# Side-chain changes in a nanobody against phosphoribosylglycinamide formyltransferase 1

The starting design was a 121-residue nanobody (VHH) directed at phosphoribosylglycinamide formyltransferase 1 from Chloroflexota.

Target sequence: MTLELGWLTAGRGPGSRGMFEGVLAAIDDGSLDARISFVFMHRERGEGEASDAFMDLASSRGIPVESLSSSRFREEHGGDFATHRAEYDARVLERLRPHAADLCVLAGYLLIMSPALTHAYRFVNLHPALPDGPVGLWQEVIWELIEAGARESGATVLLVTDELDKGPRIAYARFPIVGPPFDALRARGDALRAQGEAQPLFAAVREAGLRREPLLLTETLKALARGGVAVRDERVVDASGAPIEPRDLTAAVEAALG

Starting design: QVQLQESGGGLVQPGSSLRLSCAASGFTFSDYNMAWVRQAPGKGPEWVSSILRNFIFIMYATSVKGRFSISRDNPSKTLYLQMNSLRPEDSAVYYCARYPLNRPLGPGDYRGQGTQVTVSS

A model of the two together, with the target as the first chain:
């Protein structure tokens, strides 16, 4: 049975693009028995070159693209998005209603979801940290790891629930941020947050994550499609229905990487 | 023609168990999400439990968690509801409902005639 996927994103950067391309590649080579039924963008055409290119990629594959600008919605409500989040999400649902999905993937979706969405569809999100790692956007995660002198990072796929970032962790992968090239980059001097994303240690940590995030997402979707992991209420379970710890997919991701 | 036929209801004492069945025909059962909905006299319909076509998600209403278990057998085109530790407030007509993937909101697109469950001492 082919898994029908909804895909929700802003499409703003290489992380979101890489995950979309990675899942498409696994569908094309037959290793993932799935179909991307639609893309929803919370940015509209003209709001960014990367987002426009993302829409073009989806359209070139014959994938329907829906959009509703979150920045325009925020503007229309005096800059107060949070108070009107449920209304925004209801309008999102109007765009999604013509489309089928077994499961929706958030990959670079930058908005908090209200119950209007989380009760209509089941959503999984890729977070660029270990299950117990730093919260926040990927930039904040990386700086917190650097400042703490962390020896590893990772990525996690989790179920979105009504409690922000508290959904069950479904699967994860680890990678070291020590050894080559990291040790040499640390030895060059302290990495400071003010240096931004171009700082060499920061960039190396980000690149290590970007290489692995599409593979983790793909391997997690394969596990869900095969029934090796599932969700009952808000608990991750194995094929027998027994509660389990998040699946460690590090070995599978590293094998696919290389 | 889509048909859903519920069975297995009855009159039982509090604390008893019942197993409901729903025989489906007239559609490709494995392509649809399925649910149980119940309606007590003088009340509106209440969602009980859902099971997706691919088993990835199974969900229960708070009032039945830990007591009820939904399952489906796609080869036999049958939906089940195992009801344990029944209470008087579980008394209702139980309906099997079908959900198409392109209508994730609202009530299901079809339901059966229902089966009566009555829990009283």
């Amino acid at each position: 049975m082919t898994l029908e996927l909804g895909w929700l994103t802003a499409g703003r950067g290489p992380g979101s693009r890489g995950m979309f391309e990675g899942v498409l590649a696994a569908i094309d080579d037959g290793s993932l028995d799935a179909r991307i039924s639609f893309v929803f963008m919370h940015r509209e055409r003209g709001e960014g070159e990367a987002s426009d290119a993302f829409m073009d990629l989806a359209s070139s594959r014959g994938i329907p693209v829906e959009s509703l600008s979150s920045s325009r919605f925020r503007e229309e409500h005096g800059g107060d998005f949070a108070t009107h989040r449920a209304e925004y999400d209801a309008r999102v649902l109007e765009r999604l209603r013509p489309h089928a999905a077994d499961l929706c993937v958030l990959a670079g979706y930058l908005l908090i979801m209200s119950p209007a969405l989380t009760h209509a569809y089941r959503f999984v999100n890729l977070h660029p940290a270990l299950p117990d790692g730093p919260v926040g956007l990927w930039q904040e995660v990386i700086w917190e790891l650097i400042e703490a002198g962390a020896r590893e990072s990772g990525a996690t796929v989790l179920l979105v629930t009504d409690e922000l970032d508290k959904g069950p962790r479904i699967a994860y992968a680890r990678f070291p941020i020590v050894g080559p090239p990291f040790d040499a980059l640390r030895a060059r001097g302290d990495a400071l947050r003010a240096q931004g994303e171009a700082q060499p240690l920061f960039a190396a940590v980000r690149e290590a994550g970007l290489r692995r995030e599409p593979l983790l997402l793909t391997e997690t979707l394969k596990a869900l499609a095969r029934g090796g992991v599932a969700v009952r209420d808000e608990r991750v379970v194995d094929a027998s229905g027994a509660p389990i710890e998040p699946r460690d997919l590090t070995a599978a991701v590293e094998a696919a990487l290389g | 023609q889509v048909q859903l036929q519920e069975s297995g209801g009855g009159l039982v004492q509090p604390g008893s168990s019942l197993r409901l069945s729903c025989a489906a025909s007239g559609f490709t059962f494995s392509d649809y999400n399925m649910a149980w909905v119940r309606q007590a006299p003088g009340k509106g319909p209440e969602w009980v439990s859902s099971i997706l076509r691919n088993f990835i998600f199974i969900m229960y209403a708070t009032s039945v968690k830990g007591r009820f278990s939904i399952s489906r057998d796609n080869p036999s085109k049958t939906l089940y509801l195992q009801m344990n530790s029944l209470r008087p407030e579980d008394s209702a007509v139980y309906y099997c409902a079908r959900y198409p993937l392109n209508r994730p909101l609202g009530p299901g697109d079809y339901r059966g005639q229902g089966t009566q469950v009555t829990v009283s001492s």

Residues are numbered sequentially along each chain, without an antibody scheme. All structures and outcomes here were computed, and none was tested experimentally.

The binder rested mainly on two loops. In CDR2, I56 and I58 paired backbone to backbone with the target's V231–D233 segment, F57 lay against target L103, R122, L159 and V231, and R53 formed a salt bridge with target D102. In CDR3, L101 met target E4, A100 and D102, while P104 and L105 sat around target A120. Framework residues Y60 and K65 added contacts with target D233.

## Round 1: N54->D

N54->D rendered the binder far less potent in predicted binding. In CDR2, N54 had only grazed target M1, L3 and D102, yet with aspartate the binder could not be placed reliably. Repulsion from target D102 was a plausible cause.

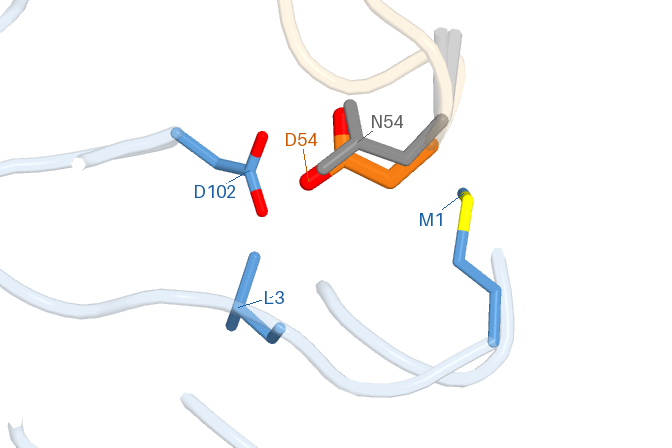
N54->D near target M1, L3 and D102, with the old side chain gray, the new one orange and target residues blue. The close-ups each come from a single predicted structure, whose polar contacts are dashed; the text goes by what most predictions agree on, which may be fewer bonds.

## Round 2: P104->I

With P104->I, predicted binding appeared greatly diminished. The proline had rested against target A120 and Y121, and the variant had no dependable pose. Since isoleucine is also nonpolar, the loss suggested a need for proline's shape or its restraint on the backbone.

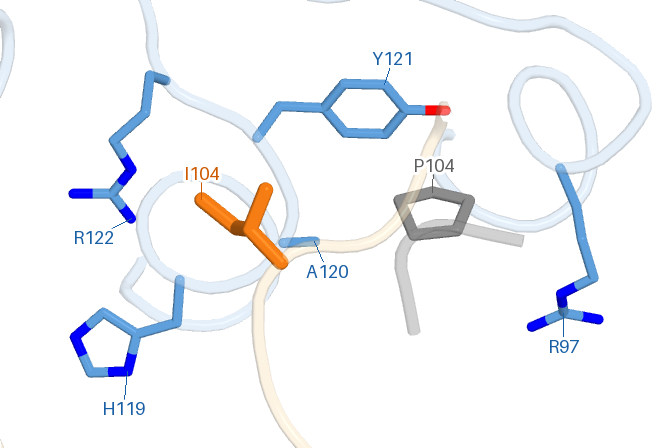
P104->I, laid onto the earlier pose, beside target R97, H119, A120, Y121 and R122.

## Round 3: F55->E

When F55->E was modeled, the complex was stabilized, and this variant became the best design so far. Binder F55 had scarcely reached target A230, whereas E55 hydrogen-bonded through its backbone to target R232. Binder L105 lost its contact with target L93. A polar residue may have suited this CDR2 site better than a ring with little to lie against.

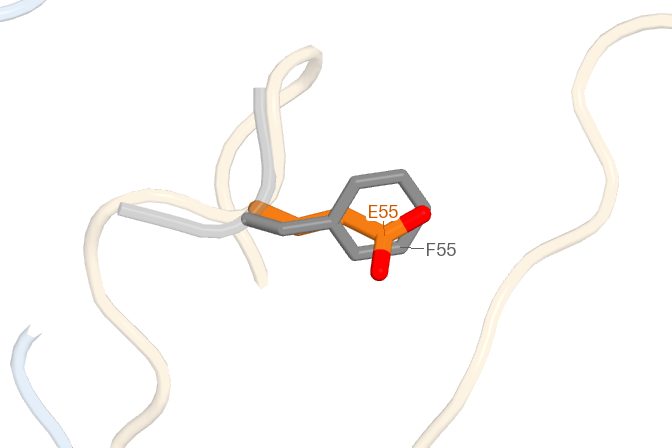
F55->E, with no target residue close enough to be drawn.

## Round 4: N54->K

Predicted affinity with N54->K declined from the best design so far, in which N54 now leaned on target M1. Lysine hydrogen-bonded to the backbones of target M1 and A225 and touched L3 and A225. These added contacts did not explain the decline.

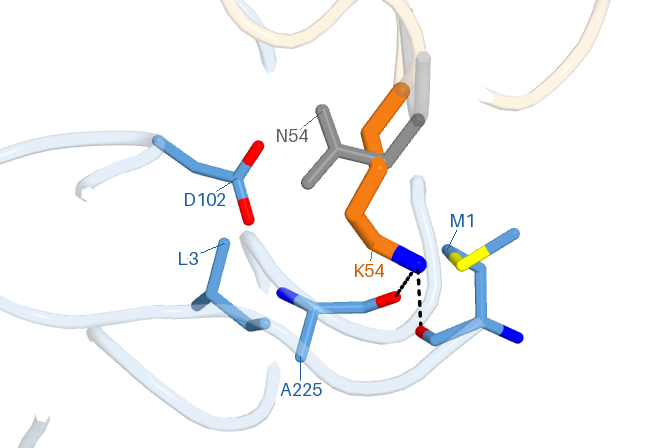
N54->K among target M1, L3, D102 and A225.

## Round 5: L105->G

The L105->G variant was predicted to bind about equally well. Leucine had contacted target H119 and A120, while glycine only brushed A120, and binder N54 lost its contact with target M1. The leucine side chain apparently contributed little, though it was retained.

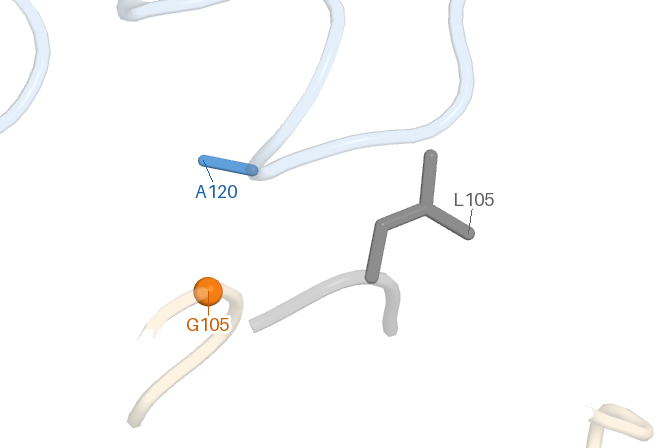
L105->G beside target A120, with the old binder laid onto the new pose.

## Round 6: N102->S

After N102->S, expected affinity was level with the best design so far. Asparagine had hydrogen-bonded to the backbone of target R97, whereas serine merely skimmed target H99, A100 and Y121. That bond seemed dispensable, but the change was not kept.

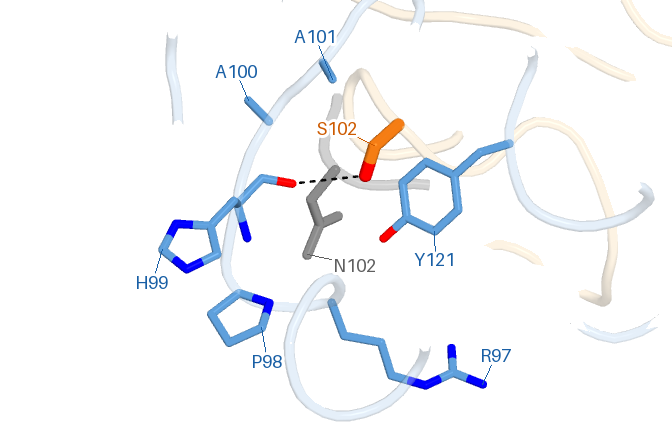
N102->S near target R97, P98, H99, A100, A101 and Y121.

## Round 7: M59->R

M59->R weakened predicted binding. Both side chains lay against target R122, but arginine brought a positive charge close to another. Repulsion probably made the neutral methionine the better neighbor in this part of CDR2.

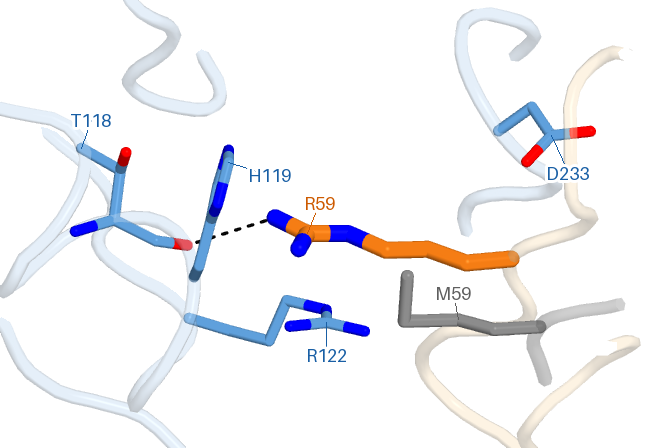
M59->R near target T118, H119, R122 and D233.

## Round 8: E55->G

In the presence of E55->G, modeled binding appeared sharply diminished. The backbone hydrogen bond to target R232 gave way to a faint touch on target A230, although binder R53 gained contact with target D102. Glycine has the backbone atoms for that bond, so its flexibility may have let the loop slip out of position.

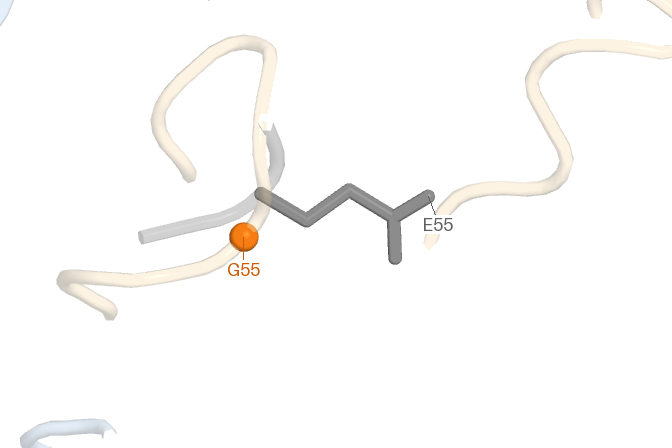
E55->G, with no target residue near enough to show.

## Round 9: S30->A

When S30->A was modeled, the complex was essentially unaffected, and serine stayed. With either residue, this CDR1 position hardly reached target M1, consistent with a place at the rim of the interface.

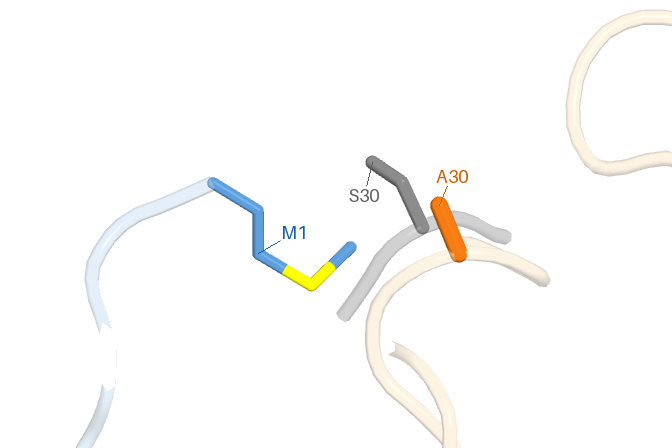
S30->A beside target M1.

## Round 10: N102->W

N102->W brought a decline in computed affinity. Tryptophan lay against target R97 in place of hydrogen-bonding to its backbone. Binder R53 gained contact with target D102, and binder N54 lost contact with target M1. Because serine had given up the same bond harmlessly, bulk was the likelier problem.

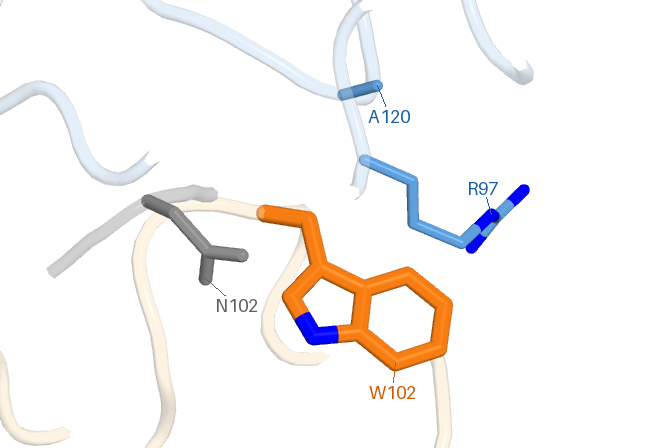
N102->W near target R97 and A120, with the old binder laid onto the new pose.

## Round 11: R103->E

The R103->E variant was expected to bind about as well as the best design so far and was not carried forward. Arginine had no lasting target contact, and glutamate only grazed target A120. Even reversing a charge seemed to matter little at this CDR3 position.

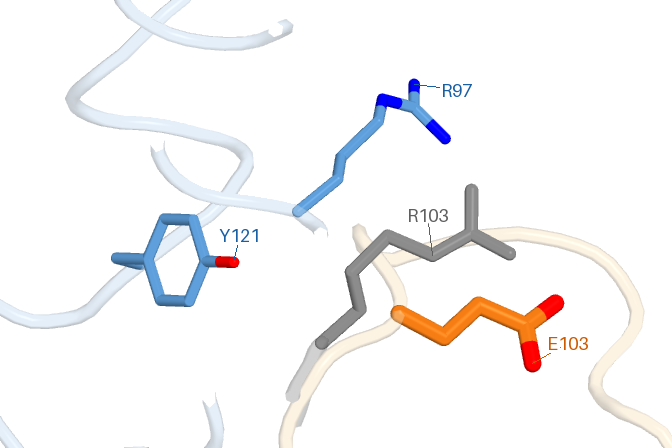
R103->E near target R97 and Y121.

## Round 12: F57->D

After F57->D, the binder showed a large loss in predicted affinity. The ring had covered target L103, R122, L159 and V231, a mostly nonpolar patch of strand residues. With aspartate, no reliable pose emerged. A short, charged side chain presumably could neither fill that space nor tolerate burial.

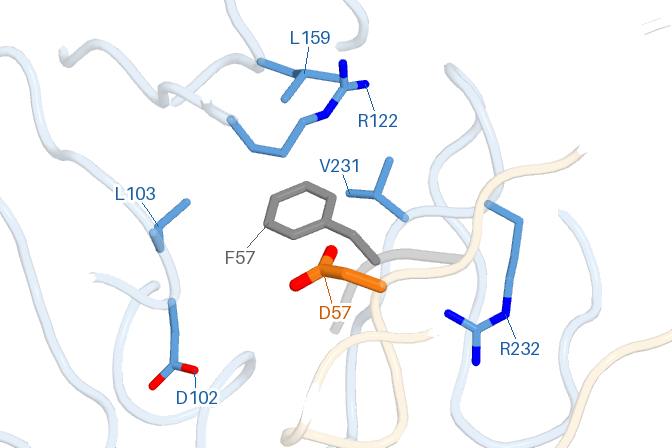
F57->D, laid onto the earlier pose, among target D102, L103, R122, L159, V231 and R232.

## Round 13: N54->R

N54->R rendered the binder less potent in the model. Where asparagine had leaned on target M1, arginine contacted target M1, L3 and D102 and hydrogen-bonded to the backbones of M1 and A225. However, binder E55 lost its bond to target R232. With aspartate, lysine and arginine all faring worse, this site seemed to prefer a small, neutral residue.

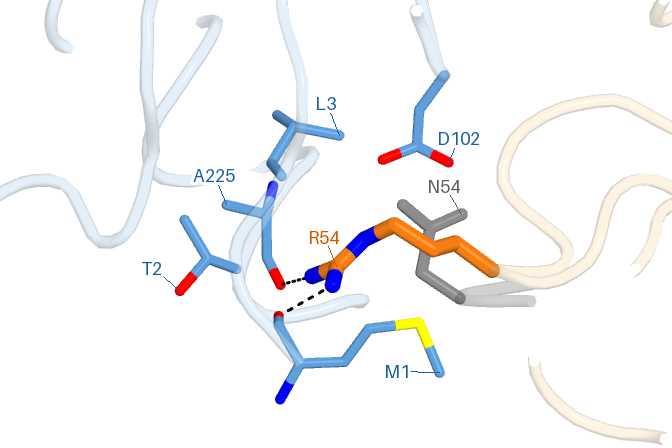
N54->R among target M1, T2, L3, D102 and A225.

## Round 14: P107->E

With P107->E, predicted binding appeared enhanced, and the change joined E55 in the best design so far. Proline had made no steady contact, but glutamate formed a salt bridge with R97 on a target helix. Binder P104 also gained contact with that arginine, and binder L105 formed a backbone-to-backbone hydrogen bond with target A120. The charge pair may have drawn CDR3 closer.

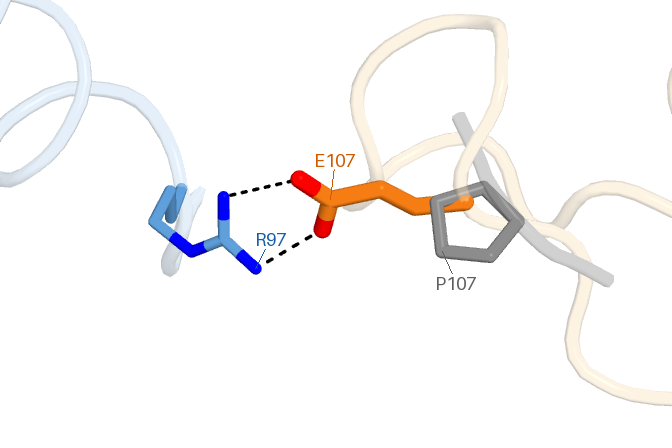
P107->E beside target R97.

## Round 15: G106->T

When G106->T was modeled, the complex was greatly stabilized, making this the best design so far. Glycine had no persistent contact, and threonine only brushed target H119 and A120. Elsewhere, binder L101 picked up contacts with target E4 and A101, and binder N102 with target A100. The benefit was probably indirect, with the branched threonine restricting the loop and helping to seat its other residues.

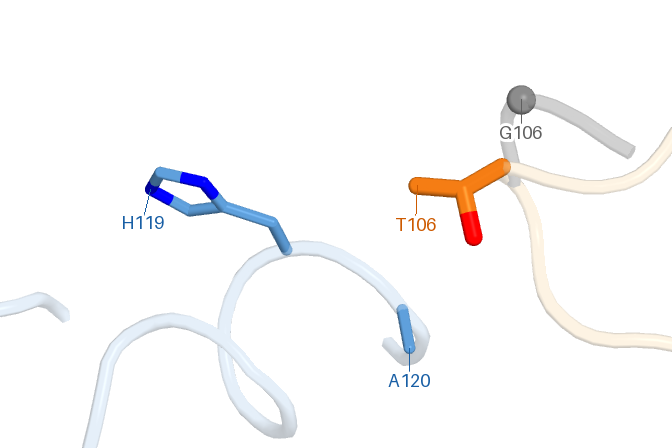
G106->T near target H119 and A120.

## Round 16: P104->M

Predicted affinity with P104->M fell far below the best design so far. Proline had by now nestled among target L93, R97, A120 and Y121. Methionine kept only L93 and A120, and binder L101 lost a backbone hydrogen bond with target A101. As with isoleucine, nonpolar character alone seemed unable to replace the ring.

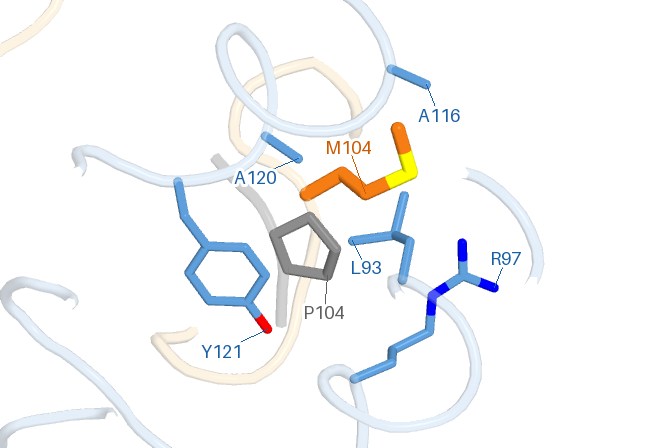
P104->M among target L93, R97, A116, A120 and Y121.

## The final design and what the target wants

The best design overall carried F55->E, G106->T and P107->E. It had a confidently modeled interface and was predicted to bind far better than the start.

Final design: QVQLQESGGGLVQPGSSLRLSCAASGFTFSDYNMAWVRQAPGKGPEWVSSILRNEIFIMYATSVKGRFSISRDNPSKTLYLQMNSLRPEDSAVYYCARYPLNRPLTEGDYRGQGTQVTVSS

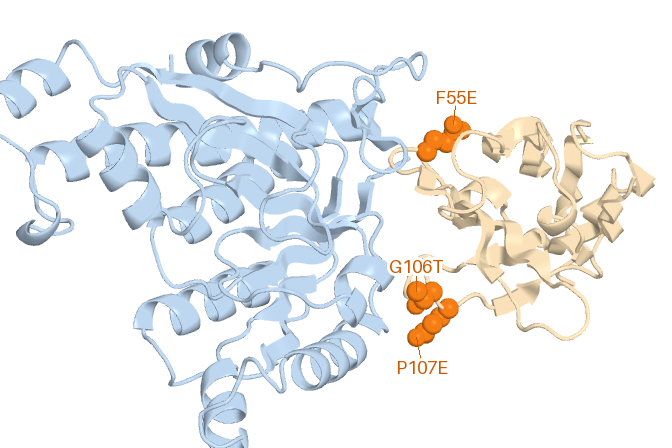
The final complex, with the target pale blue, the binder pale orange and side chains that differ from the start as orange spheres.

In CDR2, the predictions favored backbone pairing of binder I56 and I58 with target V231–D233, a large nonpolar ring at 57, glutamate at 55, and neutral residues at 54 and 59. Binder R53 retained its salt bridge with target D102. In CDR3, they favored proline at 104, threonine at 106 and an acidic residue at 107 facing target R97, with binder L101 seated on the target's A100–D102 loop.

Binder positions 30, 103 and 105 tolerated the changes tried, and 102 accepted serine. The predictions argued against charge at 54, an acid at 57, positive charge at 59, glycine at 55, bulk at 102, and replacing the proline at 104.